User: What chemical problem does this site on the DUF3489 domain-containing protein from Sphingomonadales pose?

Target sequence: MTQDTPSKRRPRRMAREPQPEGAVAAPAKEPSHLDQLQDLLSRQGGATIADMVAATGWQQHSVRGAMAGALKKKRGLVITSDKIDGLRRYRASLPS

Starting minibinder: SRRRRFRRFLKRLARYLLRNYDYFERYFDNEGNRGVFFLYTIYDLYQNRDWEELEEDFRDYEDQDDVFDYLRRNFDFRSDRDARRFMRRLRRL

Predicted starting complex, target first:
Amino acid sequence: MTQDTPSKRRPRRMAREPQPEGAVAAPAKEPSHLDQLQDLLSRQGGATIADMVAATGWQQHSVRGAMAGALKKKRGLVITSDKIDGLRRYRASLPS
Amino acid sequence: SRRRRFRRFLKRLARYLLRNYDYFERYFDNEGNRGVFFLYTIYDLYQNRDWEELEEDFRDYEDQDDVFDYLRRNFDFRSDRDARRFMRRLRRL
């Protein structure tokens, strides 16, 4: 039985054809997952990791890394957190 | 034990990321690159000694092959050649 046949037979959808770099003729922009996370963290009340997972469909480690790496370091957000009733809640704001 | 070997691998990976931060920095501008975020989480939790969160975030990962599988699926490489090069470096840890 060839166990790897399905993955090889199915053409990789987007990866089968390397997209030319100029193929950025983009459709209507959807908000990025980073935009969604920033909005969620910037609201009063902030967000838990579970809230961020639910909003993006990403796993917990990816949400945490996006927050610490992309939002904090690339977008310059100030990220704080506190624990309330055993649950950590994160907030983001722009630096003054 | 198998869990201790996995944690030792994550420690080596975190140190590798620290030493090679400039190489990875060019990938941080890709807003949907979950592979980059995955790697940064390992680095950040290890640097902050957040061991409980490290165990929680990676409880479903049994060994380094699970990490490699995740990265192959979720790291947005410019080409297949870059992907192969990157994965070869990680396997040498």
């Amino acid at each position: 039985m060839t166990q790897d046949t399905p993955s090889k037979r199915r053409p990789r959808r987007m990866a089968r054809e390397p997209q030319p770099e100029g193929a950025v003729a983009a459709p209507a922009k959807e908000p990025s997952h980073l935009d969604q996370l920033q909005d969620l963290l910037s609201r009063q009340g902030g967000a838990t990791i579970a809230d961020m997972v639910a909003a993006t469909g990403w796993q917990q480690h990816s949400v945490r890394g996006a927050m610490a790496g992309a939002l904090k370091k690339k977008r310059g957000l100030v990220i704080t957190s506190d624990k309330i009733d055993g649950l950590r809640r994160y907030r983001a704001s722009l630096p003054s | 034990s198998r869990r201790r070997r996995f944690r030792r691998f994550l420690k080596r990976l975190a140190r590798y990321l620290l030493r090679n931060y400039d190489y990875f920095e060019r990938y941080f501008d890709n807003e949907g690159n979950r592979g980059v975020f995955f790697l940064y989480t390992i680095y950040d939790l290890y640097q902050n000694r957040d061991w409980e969160e490290l165990e929680e975030d990676f409880r479903d990962y049994e060994d380094q092959d699970d990490v490699f599988d995740y990265l192959r699926r979720n790291f947005d490489f410019r080409s297949d050649r870059d992907a192969r090069r990157f994965m070869r470096r990680l396997r040498r840890l």

Model: The site is largely helical and mixes exposed nonpolar surface with histidines and basic side chains. A binder has to cover the former without stranding polar groups away from water. All structures and binding outcomes here come from computation, not measurement.

User: Each mutant builds on the template, the best design so far. What does Phe37→Ile + Asp57→Met do?

Model: Computed binding goes down sharply, and no reliable complex emerges. In the template, binder Phe37 in helix 2 covers target Leu34, Trp58, Ser62, Gly65, Ala66 and Ala70, while Asp57 in helix 3 hydrogen-bonds to target Gln60 and pairs with Arg64. Losing either the ring or the charge could be responsible.

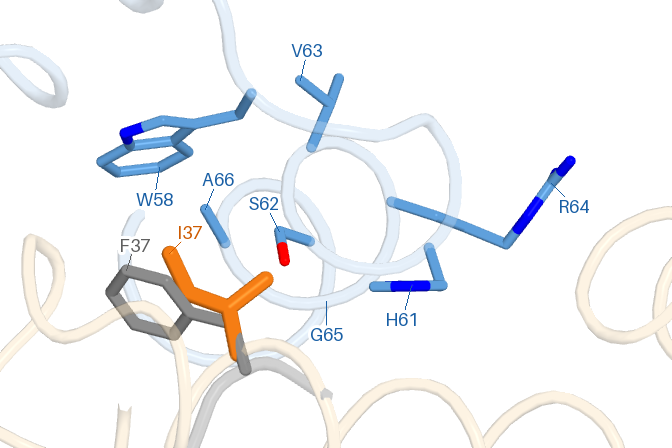
Phe37→Ile overlaid on the template's pose near target Trp58, Ser62 and Gly65, with the old side chain gray, the new orange and target residues blue. These views use one predicted model apiece and draw its polar contacts as dashes; the text follows the consensus of the predictions, so the two can differ.

User: And Thr41→Gly, in helix 2?

Model: It is predicted to bind more weakly. Threonine hydrogen-bonds to the backbone of target His61 and Gly65 and rests against Arg64. Glycine only grazes them, and may also loosen the helix.

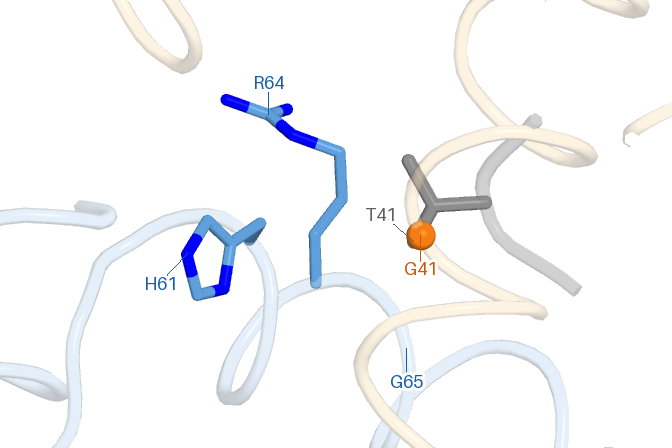
Thr41→Gly beside target His61, Arg64 and Gly65.

User: What about Gly32→Asp + Phe58→Tyr?

Model: Computed binding goes up, making this the template. Loop residue Asp32 hydrogen-bonds to the backbone and side chain of target His33, where glycine had no lasting contact. Tyr58 in helix 3 lies against target His61, as phenylalanine did. Binder Asp29 also gains a salt bridge to target Lys74, and binder Arg34 a backbone hydrogen bond to target Ser62. Neither substitution can take sole credit.

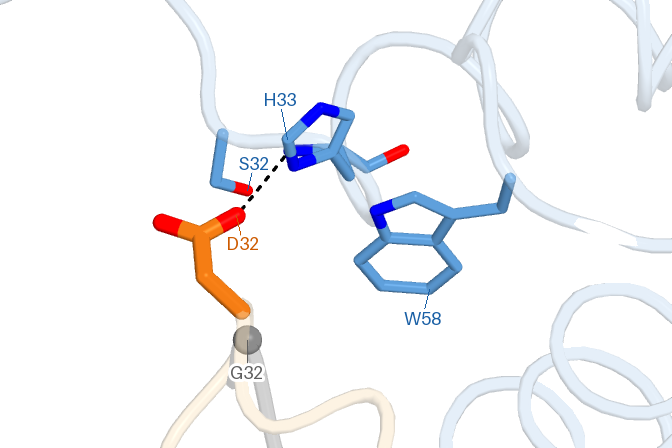
Gly32→Asp near target Ser32, His33 and Trp58.

User: How does Leu45→Trp fare, in helix 2?

Model: It is expected to hurt. Leucine leans on target Arg64, whereas tryptophan makes no persistent contact, perhaps being too bulky to settle there.

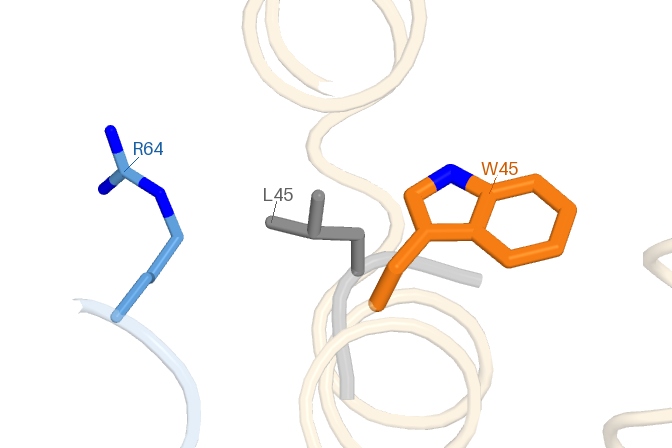
Leu45→Trp with target Arg64.

User: And Tyr21→Asp + Phe38→His?

Model: The pair is expected to reduce affinity greatly. Asp21 in helix 1 forms a salt bridge with target Lys73, which tyrosine only brushed, and His38 still meets target His61. However, the binder shifts, and its Arg34 and Phe37 lose contacts with target Ser62. A more polar ring at 38 may be at fault, though it is not tested alone.

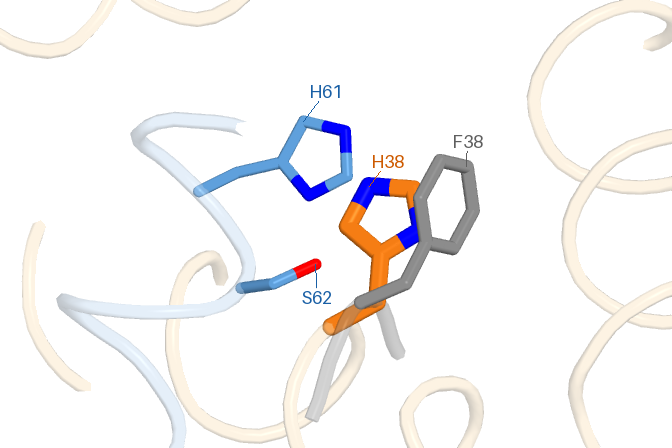
Phe38→His beside target His61 and Ser62.

User: What happens with Tyr70→Thr, in helix 4?

Model: Computed binding drops steeply. Tyrosine lies against target His61 and hydrogen-bonds to Ser62, and threonine appears too short for either. Binder Tyr61 also loses its packing against that histidine, suggesting that the rings support each other.

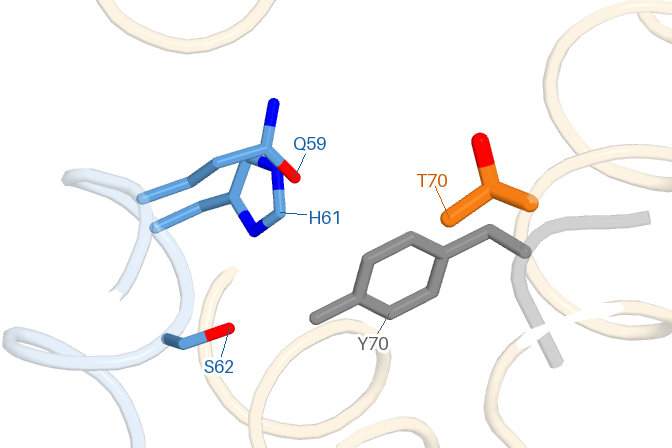
Tyr70→Thr near target Gln59, His61 and Ser62.

User: And Asp32→Tyr?

Model: Predicted binding is about unchanged, so Asp32 stays. The hydrogen bonds to target His33 disappear and the pose shifts, which suggests those bonds are dispensable.

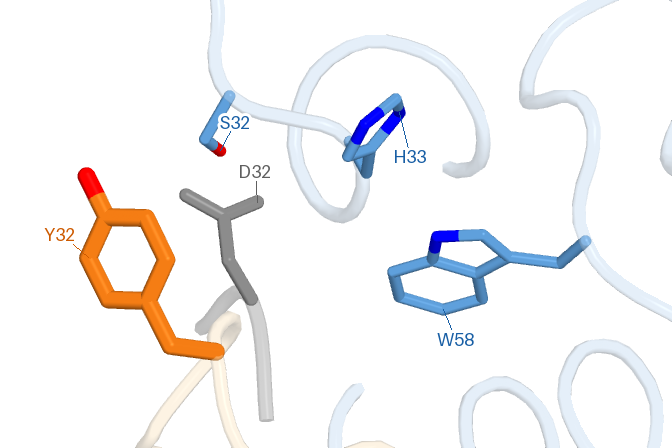
Asp32→Tyr near target Ser32, His33 and Trp58.

User: What does Glu25→Asp do, in helix 1?

Model: Computed binding holds level, and the template is kept. Aspartate forms a salt bridge with target Lys74 that glutamate lacked. Exposed ion pairs often barely repay the cost of shedding water, which may apply here.

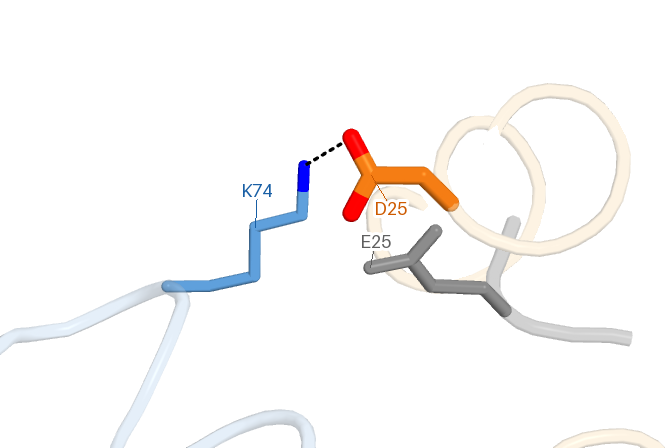
Glu25→Asp with target Lys74.

User: How about Tyr21→Glu + Arg34→Tyr?

Model: This mutant is predicted to bind more weakly. Glu21 gains a salt bridge to target Lys73. Tyr34 in helix 2 keeps arginine's contact with target Trp58 but loses the backbone hydrogen bond to Ser62. Either substitution could carry the cost.

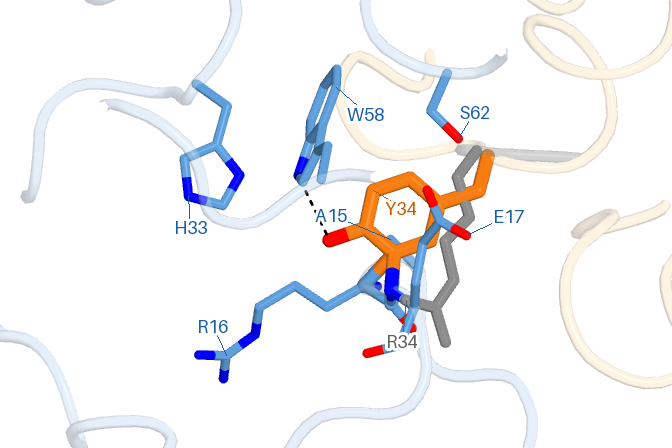
Arg34→Tyr near target His33, Trp58 and Ser62, with the old binder overlaid on the new pose.

User: And Phe28→Gln + Glu31→Phe?

Model: Together they are expected to hurt. Phe28 in helix 1 sits against target Gly69 and Lys74, which glutamine merely skims. Loop residue Glu31 hydrogen-bonds to target Ser32 and pairs with Arg75, while phenylalanine only brushes Leu34. These losses seem to outweigh any relief from removing a negative charge near target Asp35.

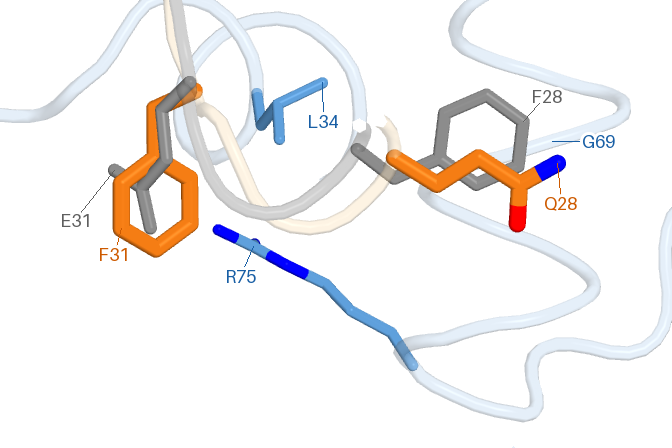
Phe28→Gln + Glu31→Phe near target Leu34, Gly69 and Arg75, with the old binder overlaid on the new pose.

User: What about Tyr58→Ser?

Model: It is expected to reduce affinity severely. Serine loses the contact with target His61, probably because it cannot replace the ring's broad surface.

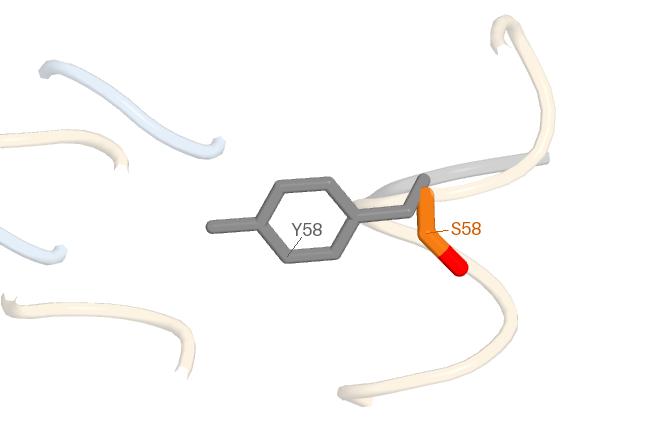
Tyr58→Ser with the old binder overlaid on the new pose and no target residue near enough to draw.

User: And Leu45→Ile + Tyr61→Leu?

Model: Computed binding falls a long way, with no dependable placement of the binder. Leucine cannot supply the hydrogen bond or ring that loop residue Tyr61 offers target His61, and branched isoleucine may fit differently against target Arg64. Their effects cannot be separated.

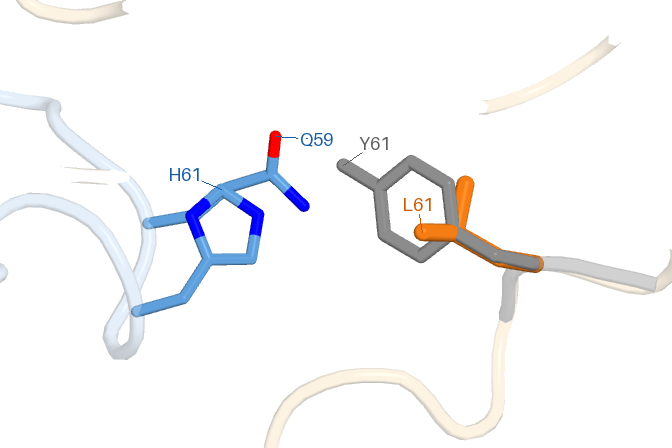
Tyr61→Leu overlaid on the template's pose near target Gln59 and His61.

User: How does Phe38→Tyr + Asp57→Asn fare?

Model: It is predicted to bind far more weakly, and the modelled complex is too uncertain to read. Tyrosine adds a hydroxyl to a ring beside target His61, while asparagine removes the charge that pairs with target Arg64. Both look conservative, but at least one seems poorly tolerated.

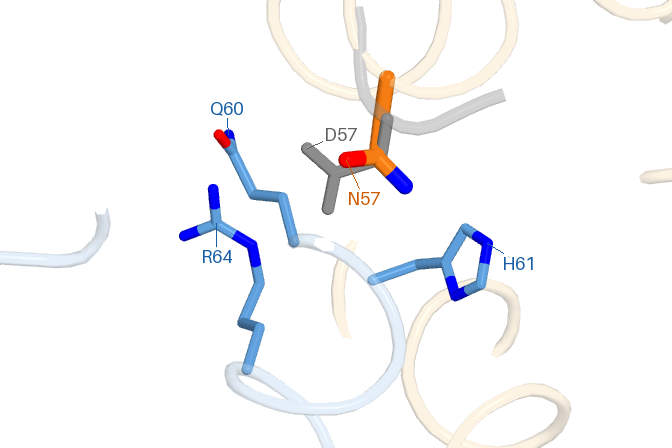
Asp57→Asn overlaid on the template's pose near target Gln60, His61 and Arg64.

User: And Phe28→His?

Model: Computed binding goes down. Histidine keeps the contact with target Lys74 but loses Gly69. Glycine leaves the target's helix backbone exposed, and a nonpolar ring probably covers it better than histidine or glutamine.

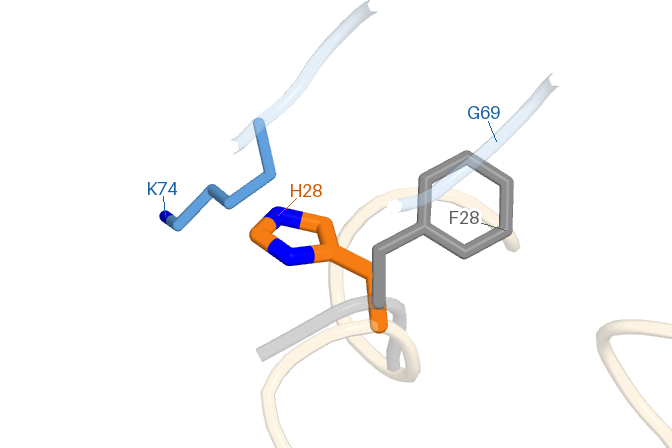
Phe28→His beside target Gly69 and Lys74.

User: What about Glu25→Leu?

Model: It is expected to enhance affinity, and becomes the template. Leucine only lightly touches target Lys74, where glutamate had no lasting contact, so the contacts explain little. Leucine's strong preference for helices may contribute.

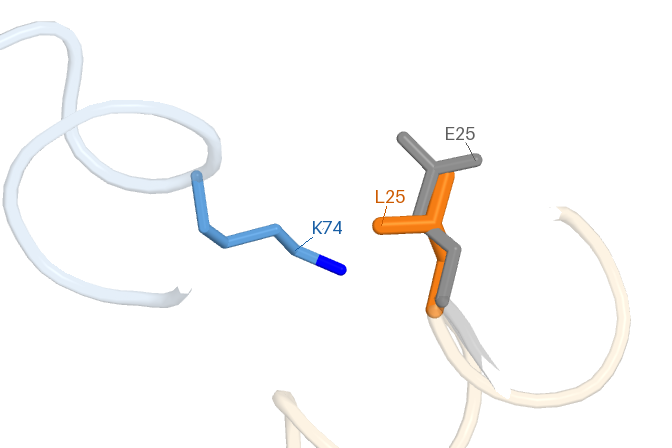
Glu25→Leu with target Lys74.

User: And Arg34→Ala + Thr41→Asn?

Model: This mutant is predicted to bind more tightly, so both substitutions are carried forward. Ala34 retains the contact with target Trp58 and the backbone hydrogen bond to Ser62, so arginine's long side chain appears unnecessary. Asn41 keeps the hydrogen bond to the backbone of target His61 and now packs against Gly65 instead of bonding to it. Which substitution drives the gain is unresolved.

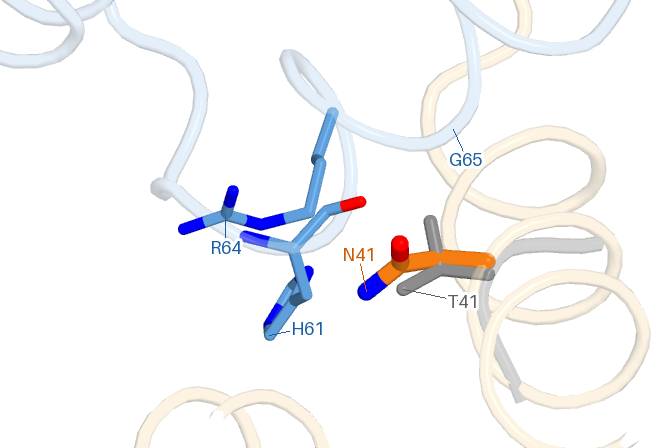
Thr41→Asn beside target His61, Arg64 and Gly65, with the old binder overlaid on the new pose.

User: What does Tyr58→Ile do?

Model: It is expected to hurt, and Tyr58 stays. Like serine, isoleucine loses the contact with target His61. Since phenylalanine and tyrosine both make it, hydrophobicity without a ring's reach seems insufficient.

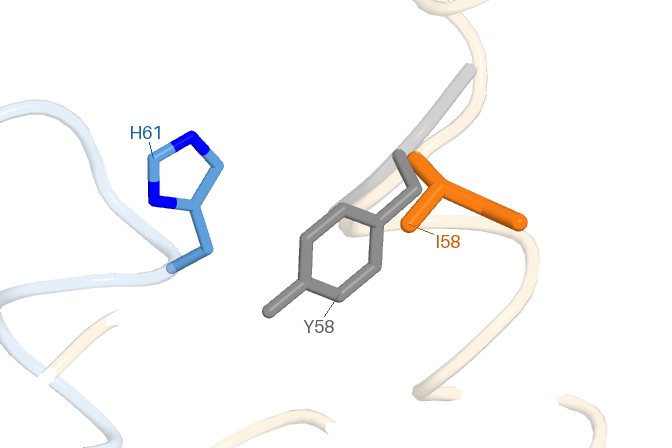
Tyr58→Ile with target His61.

User: Which design comes out best?

Model: The one carrying Glu25→Leu + Gly32→Asp + Arg34→Ala + Thr41→Asn + Phe58→Tyr. It is predicted to bind much more tightly than the starting design, with a confidently modelled interface.

Its sequence: SRRRRFRRFLKRLARYLLRNYDYFLRYFDNEDNAGVFFLYNIYDLYQNRDWEELEEDYRDYEDQDDVFDYLRRNFDFRSDRDARRFMRRLRRL

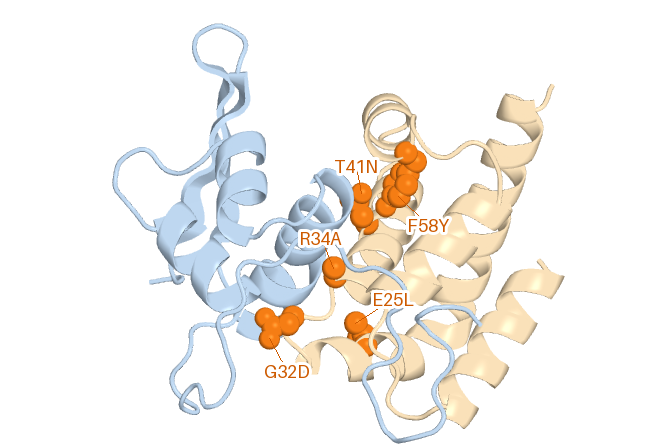
The final complex, with the target pale blue, the binder pale orange and side chains that differ from the start as orange spheres.

User: So what does this target want from a binder?

Model: The predictions favor aromatic rings around target His61. The evidence is clearest for binder Tyr58 and Tyr70, while Phe38 and Tyr61 change only alongside other substitutions. The same caveat covers Phe37, which spans the nonpolar patch, Asp57, which pairs with target Arg64, and Glu31, which pairs with target Arg75.

They also favor phenylalanine at binder position 28 over target Gly69, leucine at 25 and 45, and a compact polar side chain at 41 that hydrogen-bonds to the target's backbone. Alanine suffices at 34, and 32 accepts aspartate or tyrosine.

They argue against trading the rings for smaller or more polar groups, placing glycine at 41 or putting tryptophan at 45. A new salt bridge to target Lys73 or Lys74 is no guarantee of better computed binding.